Editing a minibinder against a transglycosylase SLT domain

The starting design was a 79-residue minibinder that laid two helices across its target, a transglycosylase SLT domain-containing protein from Alicyclobacillaceae. All structures and effects on binding described here are a model's predictions, not measurements.

Target sequence: MLAGLIDLVFQPTFLQFVYPISYQPIIEREATLAKVDPNLVAAITRVESHFREDDISHAGAVGLMQLLPGTASWIAVQIGMPRPTALQLAQPSINIRLGSWYISYLLKMFHGRLPEAIAAYNAGPNRVSGWLQSNVWSGDEVSIEDIPVLETRHFVARVLYTYRLFHQLYT

Starting binder: DDDFDDDDDESLRLFLRAARRRYRAAYRKRFELFEEFFKQVLKNNGNISEEERKFLEQMVKDFAEDLDDFDSDEEDLEQ

In silico complex, binder last:
């Protein structure tokens, strides 16, 4: 019964059903403006909120890309945008604009090294720089078990996996 | 002023918490079904390549982690 389904499971259209991208036009627009791969922004969004724009974490992270209001305000200043209210931050286009800029900023800070930038999105860039400088973590995917914070370890693994899948399915 | 802001924030947080719980239950069920489906595919397809097996194993792991996240968050919200 299930033995004959292996060809279906690897079909791109079936995998798109299992791993859909919501908000694709907004993600494509804002990621392109930030000069970051839309599939990376989509992967972060899936892992952070499962594409639920009304998601607020216990720590106060808001919306599709789970931005803390303080981080969002800092980003808004960097790009010359008014600081968003909490309700504005929950709006998809505002949230994805700020989040796309943030991952793009982190990629530049970590010299295009994707695992480090993804870790910094979750844990903050100062903490990740500390792990790298103290040799707690070498900064690559094969050593993610060395990341000291369990939440960040899972986040990096899940975003990298989802990003590669979206890159195969939606390119 | 603060009382009004606090009451509005509290009501919004309670509403969003209830909506999140409802959507999470629906997402949890979807992840359960996918996890079980792909576990059965792995069990019944021993002749797949190593690359295919690793891909499916990672999918099952990903859904299991989603379920663990939902269960942990639900316990926190229940408190």
């Amino acid at each position: 019964m299930l033995a004959g389904l292996i060809d279906l499971v690897f079909q791109p259209t079936f995998l798109q059903f299992v791993y859909p991208i919501s908000y694709q036009p907004i993600i494509e627009r804002e990621a392109t403006l930030a000069k970051v791969d839309p599939n990376l922004v989509a992967a972060i969004t899936r892992v952070e909120s499962h594409f639920r724009e009304d998601d607020i974490s216990h720590a106060g992270a808001v919306g599709l890309m789970q931005l803390l209001p303080g981080t969002a305000s800092w980003i808004a200043v960097q790009i010359g945008m008014p600081r968003p209210t909490a309700l504005q931050l929950a709006q998809p286009s505002i949230n994805i604009r700020l989040g796309s800029w943030y991952i793009s900023y982190l990629l530049k800070m970590f010299h295009g090294r994707l695992p480090e930038a993804i870790a910094a999105y979750n844990a903050g860039p100062n903490r990740v720089s500390g792990w790298l400088q103290s040799n707690v973590w070498s900064g690559d995917e094969v050593s993610i078990e060395d990341i000291p914070v369990l939440e960040t370890r899972h986040f990096v693994a899940r975003v990298l996996y989802t990003y590669r899948l979206f890159h195969q399915l939606y390119t | 002023d603060d009382d009004f802001d606090d009451d509005d924030d509290e009501s919004l947080r309670l509403f969003l918490r209830a909506a999140r719980r409802r959507y999470r239950a629906a997402y949890r069920k979807r992840f359960e079904l996918f996890e079980e489906f792909f576990k059965q595919v792995l069990k019944n397809n021993g002749n797949i390549s190593e690359e295919e097996r690793k891909f499916l194993e990672q999918m099952v792991k990903d859904f299991a982690e989603d379920l663990d996240d939902f269960d942990s968050d639900e316990e926190d919200l229940e408190q």

Binder Phe34, Phe37 and Phe38 in helix 1, loop residue Ile48, and Phe55, Leu56, Met59 and Phe63 in helix 2 covered a hydrophobic stretch near the target's N-terminus, including Ile6, Val9, Phe10, Phe14 and Val18. Further along helix 2, Asp62, Asp66 and Asp69 formed salt bridges in the region of target Arg46 and Arg158. Helix 1 also reached the target loop running from His50 to Ile56. Each trial edited the best design so far, called the template.

Trial 1. Introduced into the starting design, Y27W/E52I produced a predicted loss in binding. Binder Tyr27 had rested against target His50 and Arg52, hydrogen-bonding to the His50 backbone, while binder Glu52 lay on target Phe10. The variant could not be placed reliably. Tryptophan may have been too bulky beside the loop, but either edit could have been responsible.

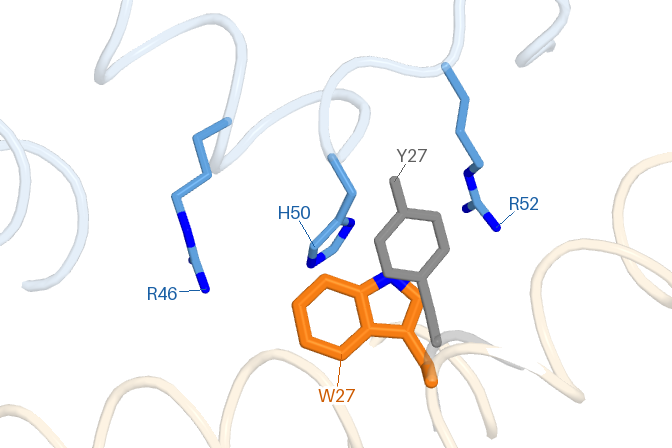
Y27W overlaid on the earlier pose near target Arg46, His50 and Arg52, with the old side chain gray, the new one orange and target residues blue. In every panel, a dashed line is a polar contact in that particular model; the text goes by what most predictions agree on, which may be fewer bonds.

Trial 2. With Y23G introduced, predicted affinity rose. Tyr23, in helix 1, had only grazed target Arg52, and glycine made no lasting contact. Elsewhere, binder Glu65 gained a salt bridge to target Arg158. Removing the ring perhaps let the binder settle differently, though the local contacts did not explain the gain. The variant became the template.

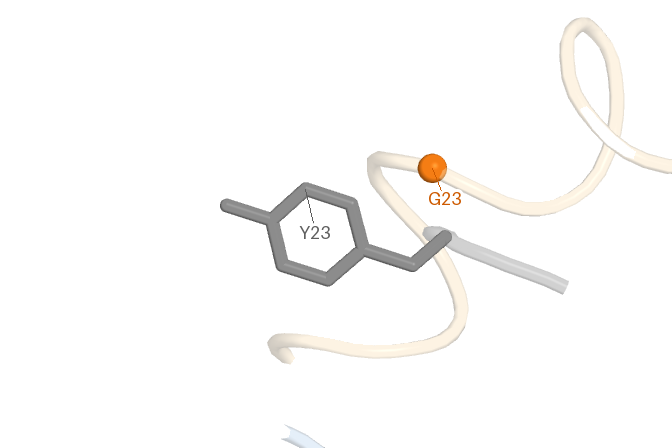
Y23G with the old binder overlaid on the new pose and no target residue near enough to draw.

Trial 3. Checked in silico, F38W/V41M looked like a large downgrade. Binder Phe38 had nestled among target Val9, Phe14 and Val18, with binder Val41 just brushing target Ile6 and Val9. No dependable pose emerged. Both replacements were larger, so they plausibly overfilled a snug hydrophobic junction.

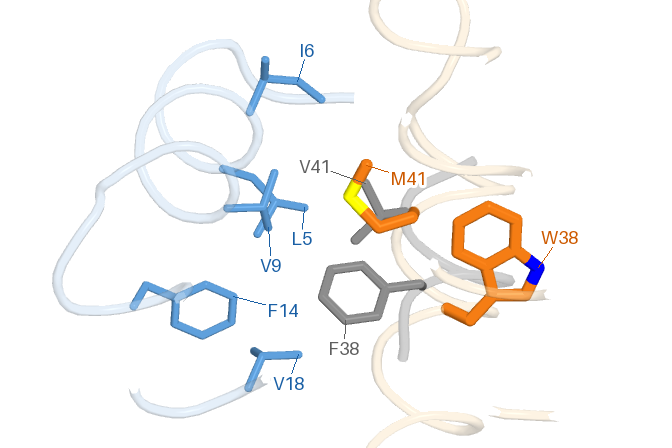
F38W/V41M overlaid on the earlier pose near target Leu5, Ile6, Val9, Phe14 and Val18.

Trial 4. F34V/E65I produced a loss in modelled binding. Binder Phe34 had covered target Phe17 and Val18, and binder Glu65 had paired with target Arg158. The variant's placement was uncertain. Valine offers less hydrophobic surface and isoleucine cannot form a salt bridge, but their separate costs were unknown.

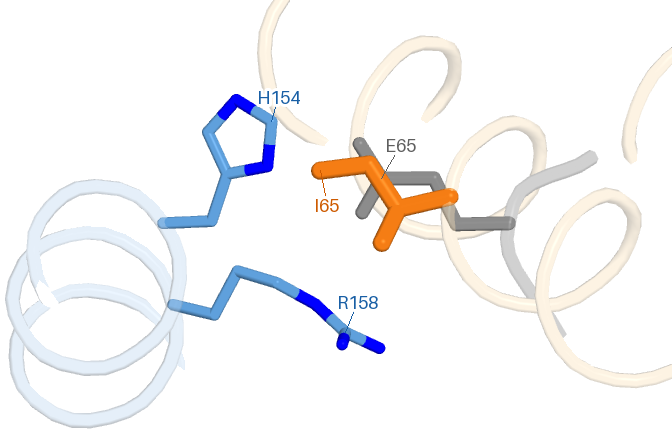
E65I beside target His154 and Arg158.

Trial 5. With Y27D/Q58A introduced, computed affinity rose. At binder position 27, aspartate traded tyrosine's packing on target His50 and Arg52 for a salt bridge to Arg52. In helix 2, Ala58 touched target Tyr161 as glutamine had. Binder Arg24 also paired with target Asp55, while binder Arg30 lost a hydrogen bond to the backbone of target Phe17. Charge complementarity was a plausible explanation, though neither edit was tested alone. Both were carried forward.

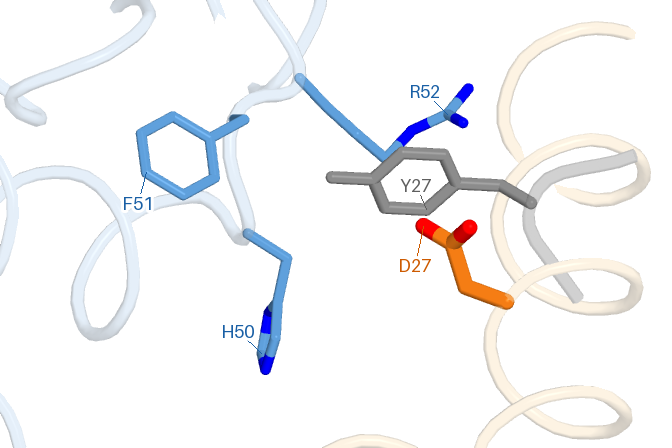
Y27D beside target His50, Phe51 and Arg52.

Trial 6. In silico, R20S/L56K/D76E looked like a severe downgrade. Binder Arg20 had by then only skimmed target Asp54 and Ile56, and binder Asp76 had lightly touched target His58. Binder Leu56, however, had packed against target Phe10. With no trustworthy pose to inspect, the cause was unclear, but a charge on that hydrophobic face was a reasonable suspect.

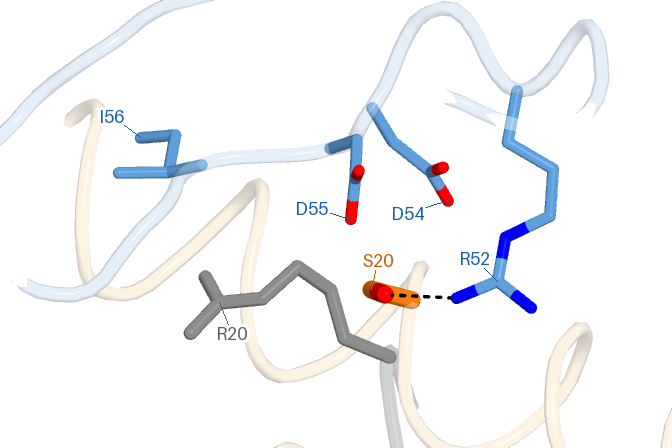
R20S near target Arg52, Asp54, Asp55 and Ile56.

Trial 7. Introduced into the template, F15K/E52K/M59I produced a predicted gain in binding. Binder position 15 had no persistent target contact before or after. Binder Lys52 lay on target Phe10 as glutamate had, presumably through its aliphatic stem. Binder Ile59 kept methionine's contact with target Tyr19 but lost the one with Leu15. These contacts offered no clear reason for the improvement. All three edits entered the template.

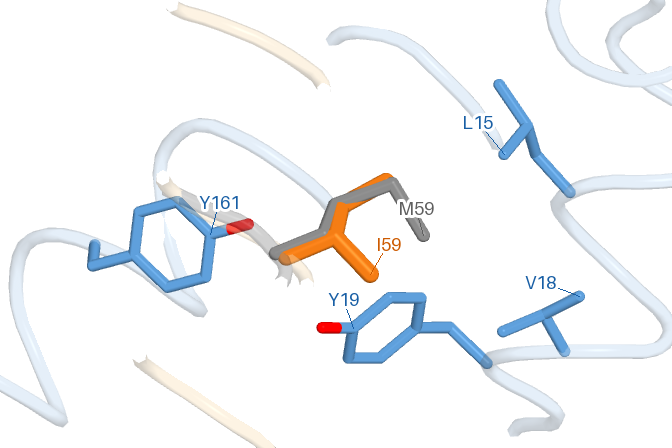
M59I among target Leu15, Val18, Tyr19 and Tyr161.

Trial 8. With F34L/I48L/L56K introduced, expected affinity fell sharply. The replaced binder residues had all made hydrophobic contacts: Phe34 with target Phe17 and Val18, Ile48 with target Ile6, and Leu56 with target Phe10. The model found no convincing arrangement. L56K had also appeared in trial 6, which strengthened the suspicion that lysine suited this spot poorly, without isolating it.

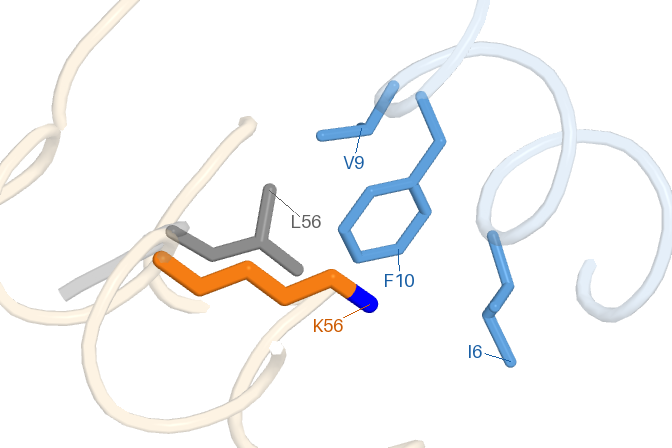
L56K near target Ile6, Val9 and Phe10.

Trial 9. Checked computationally, F34I/F55M/L56A looked like a wash. Binder Ile34 kept target Val18 but lost Phe17. Binder Met55 kept target Phe10 but lost Leu15 and Leu165, and binder Ala56 still reached Phe10. Contacts shifted elsewhere, including a new hydrogen bond from the binder's Gly23 backbone to target Arg52, and may have compensated. The patch apparently tolerated smaller nonpolar side chains in this combination. The template stayed unchanged.

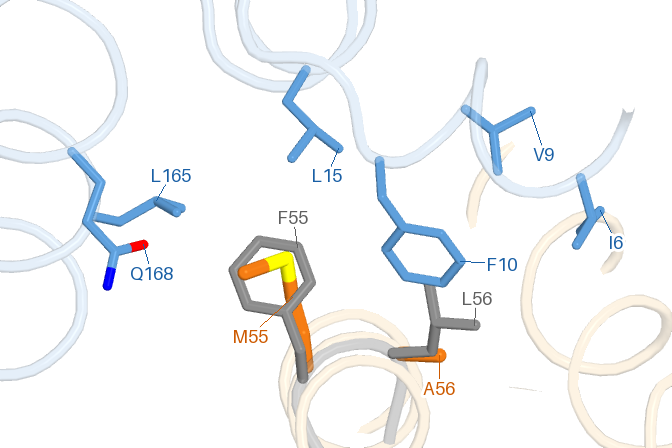
F55M/L56A near target Ile6, Val9, Phe10, Leu15, Leu165 and Gln168.

Trial 10. R24Y/E65D/D73K produced a gain in computed binding. Binder Arg24 had sat close to the like-charged target Arg52; tyrosine packed there instead and hydrogen-bonded to target Asp55. Binder Lys73 formed a salt bridge to Asp55, where aspartate had made no regular contact. The shorter binder Asp65 still touched target Arg158 but lost its salt bridge. Binder Asp69 gained a hydrogen bond to target His50, while binder Arg20 lost its bonds to target Asp55 and Ile56. Better charge matching around the loop probably outweighed the losses, and all three edits were kept.

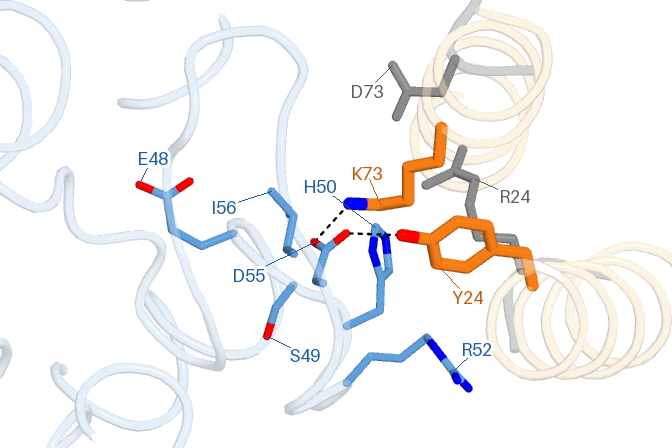
R24Y/D73K beside target His50, Arg52, Asp55 and Ile56.

Trial 11. With A19K introduced, predicted affinity held steady. Alanine and lysine at this helix 1 position both made only glancing contact with target Arg52, so the added charge probably stayed too peripheral to matter. The edit was not kept.

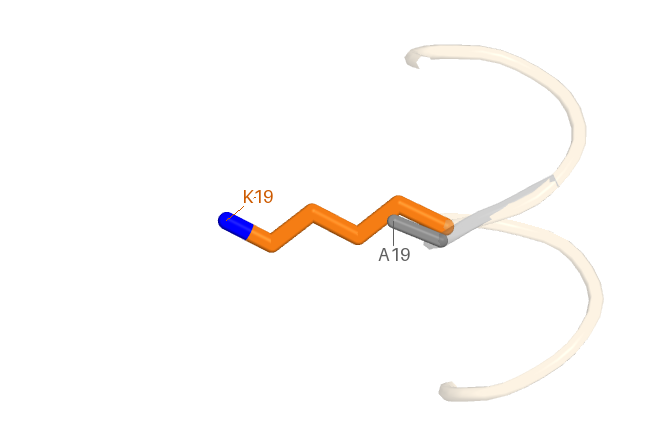
A19K, with no target residue near enough to draw.

Trial 12. In the model, G23D/Y24D/K52L looked like a major downgrade. Binder Gly23 had hardly touched target Arg52, and aspartate there came close to the like-charged target Asp54. Binder Asp24 gained a salt bridge to Arg52 but gave up tyrosine's packing and its hydrogen bond to target Asp55. Binder Leu52 kept the contact with target Phe10. Extra negative charge beside an already acidic loop may have cost more than the new salt bridge returned.

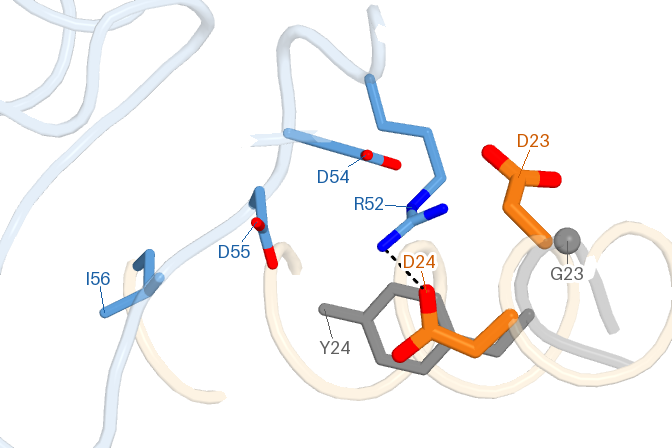
G23D/Y24D near target Arg52, Asp54, Asp55 and Ile56.

Trial 13. Introduced into the template, D69Y produced a predicted loss in binding. Asp69, in helix 2, had hydrogen-bonded to target His50 and formed a salt bridge to target Arg158. Tyrosine lost those bonds, instead packing on target Ser49 and His50 and hydrogen-bonding to Asp55. Binder Asp62 and Asp65 picked up salt bridges to Arg158, yet the design still slipped. This lone edit suggested that a small acid suited the position better than an aromatic ring.

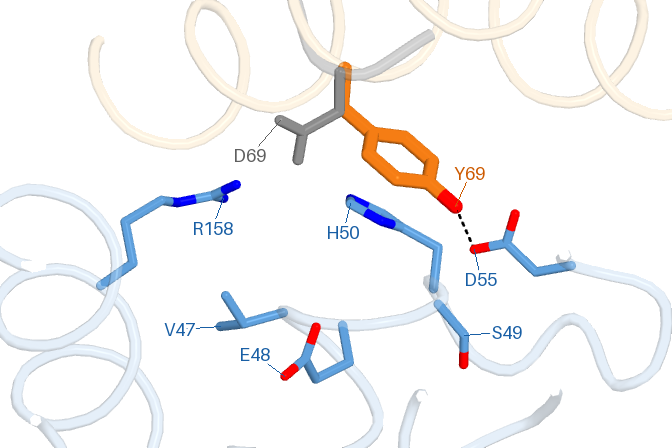
D69Y near target Ser49, His50, Asp55 and Arg158.

Trial 14. With F34W/I48L/E75A introduced, modelled affinity held steady. Binder Trp34 retained target Phe17 and Val18 and also reached Phe14. Binder Leu48 met target Ile6 as isoleucine had, and binder position 75 stayed clear of the target. The broader aromatic contact brought no net benefit, and the template was retained.

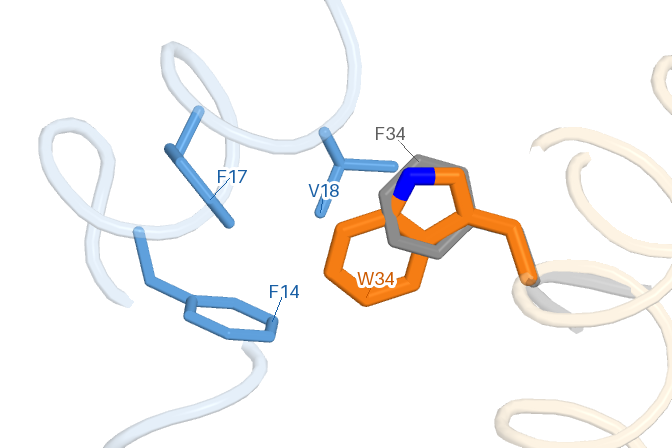
F34W against target Phe14, Phe17 and Val18.

Trial 15. Checked alone in silico, I48L looked like a wash. Either isomer in the binder's loop packed on target Ile6. Binder Lys73 added packing on target Asp55, while binder Val41 lost touch with target Val9. The branching at position 48 seemed unimportant, making this edit an unlikely sole cause of trial 8's result. Isoleucine stayed.

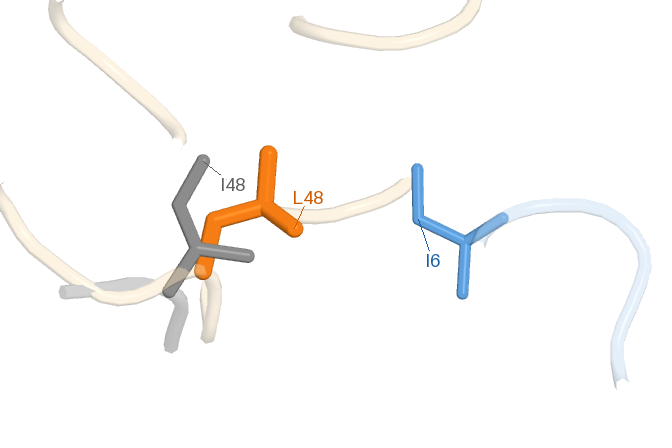
I48L against target Ile6.

Trial 16. F34W/E36K produced no net change in predicted binding. Binder Trp34 again added target Phe14 to the contacts with Phe17 and Val18. Binder position 36 did not engage the target with either charge, which probably explained why the reversal was tolerated. Neither edit was adopted.

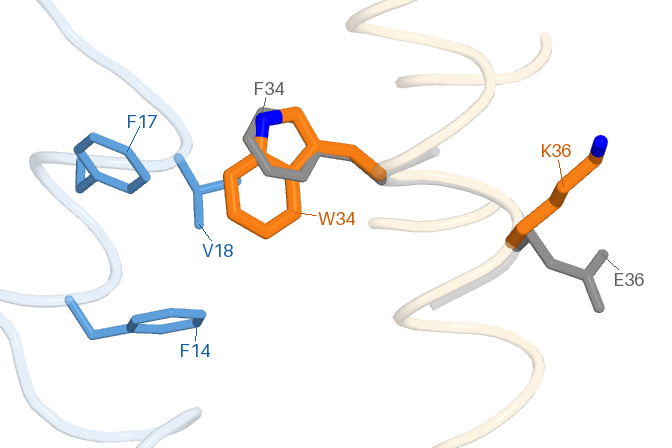
F34W/E36K with target Phe14, Phe17 and Val18.

Trial 17. With L16M/F34W/I48L introduced, expected affinity stayed level. Binder position 16 had no consistent target contact as leucine or methionine. Binder Trp34 spanned target Phe14, Phe17 and Val18, and binder Leu48 kept target Ile6. Position 34 apparently had room for a larger ring but gained little from it. The template was unchanged.

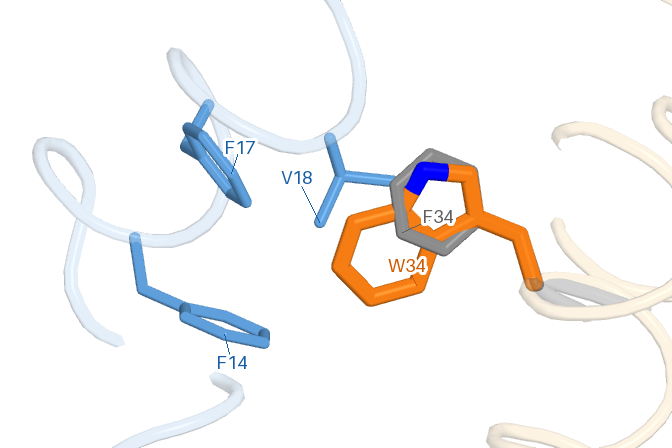
F34W beside target Phe14, Phe17 and Val18.

The best design was the template from trial 10, carrying F15K/Y23G/R24Y/Y27D/E52K/Q58A/M59I/E65D/D73K. It had a confidently modelled interface and was predicted to bind far better than the starting design.

Final binder: DDDFDDDDDESLRLKLRAARRRGYAADRKRFELFEEFFKQVLKNNGNISEEKRKFLEAIVKDFADDLDDFDSKEEDLEQ

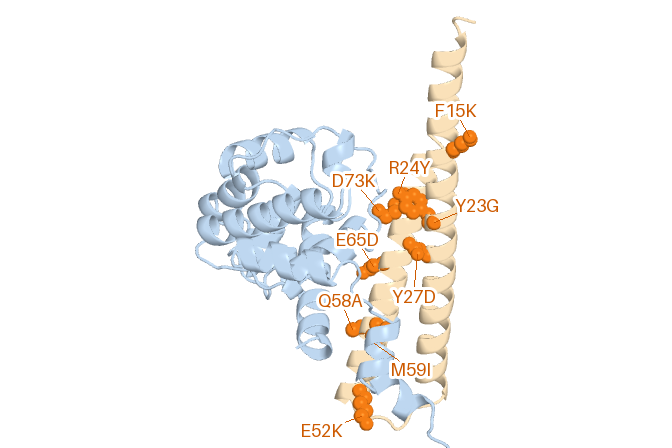
The final complex, with the target pale blue, the binder pale orange and side chains that differ from the start as orange spheres.

The predictions favored nonpolar cover for the target's N-terminal patch. Binder Phe34, Phe37 and Phe38 covered target Val9, Phe14, Phe17 and Val18; Ile48 met target Ile6; Phe55 and Leu56 met target Phe10; and Ile59 and Phe63 met target Tyr19. Binder position 34 accepted tryptophan or, in one combination, isoleucine, and position 48 accepted leucine.

On the polar side, they favored acids at binder positions 62, 66 and 69, facing target Arg46, His50 and Arg158. The target's mixed-charge loop was best served by binder Asp27 opposite Arg52, Lys73 opposite Asp55 and a neutral Tyr24 touching both, although these arrived in grouped edits. Glycine was preferred to tyrosine at binder position 23.

The predictions argued most directly against tyrosine at binder position 69. On evidence from combined edits only, they also argued against lysine at 56, added bulk at 38 and 41, and acids at 23 and 24 near target Asp54 and Asp55.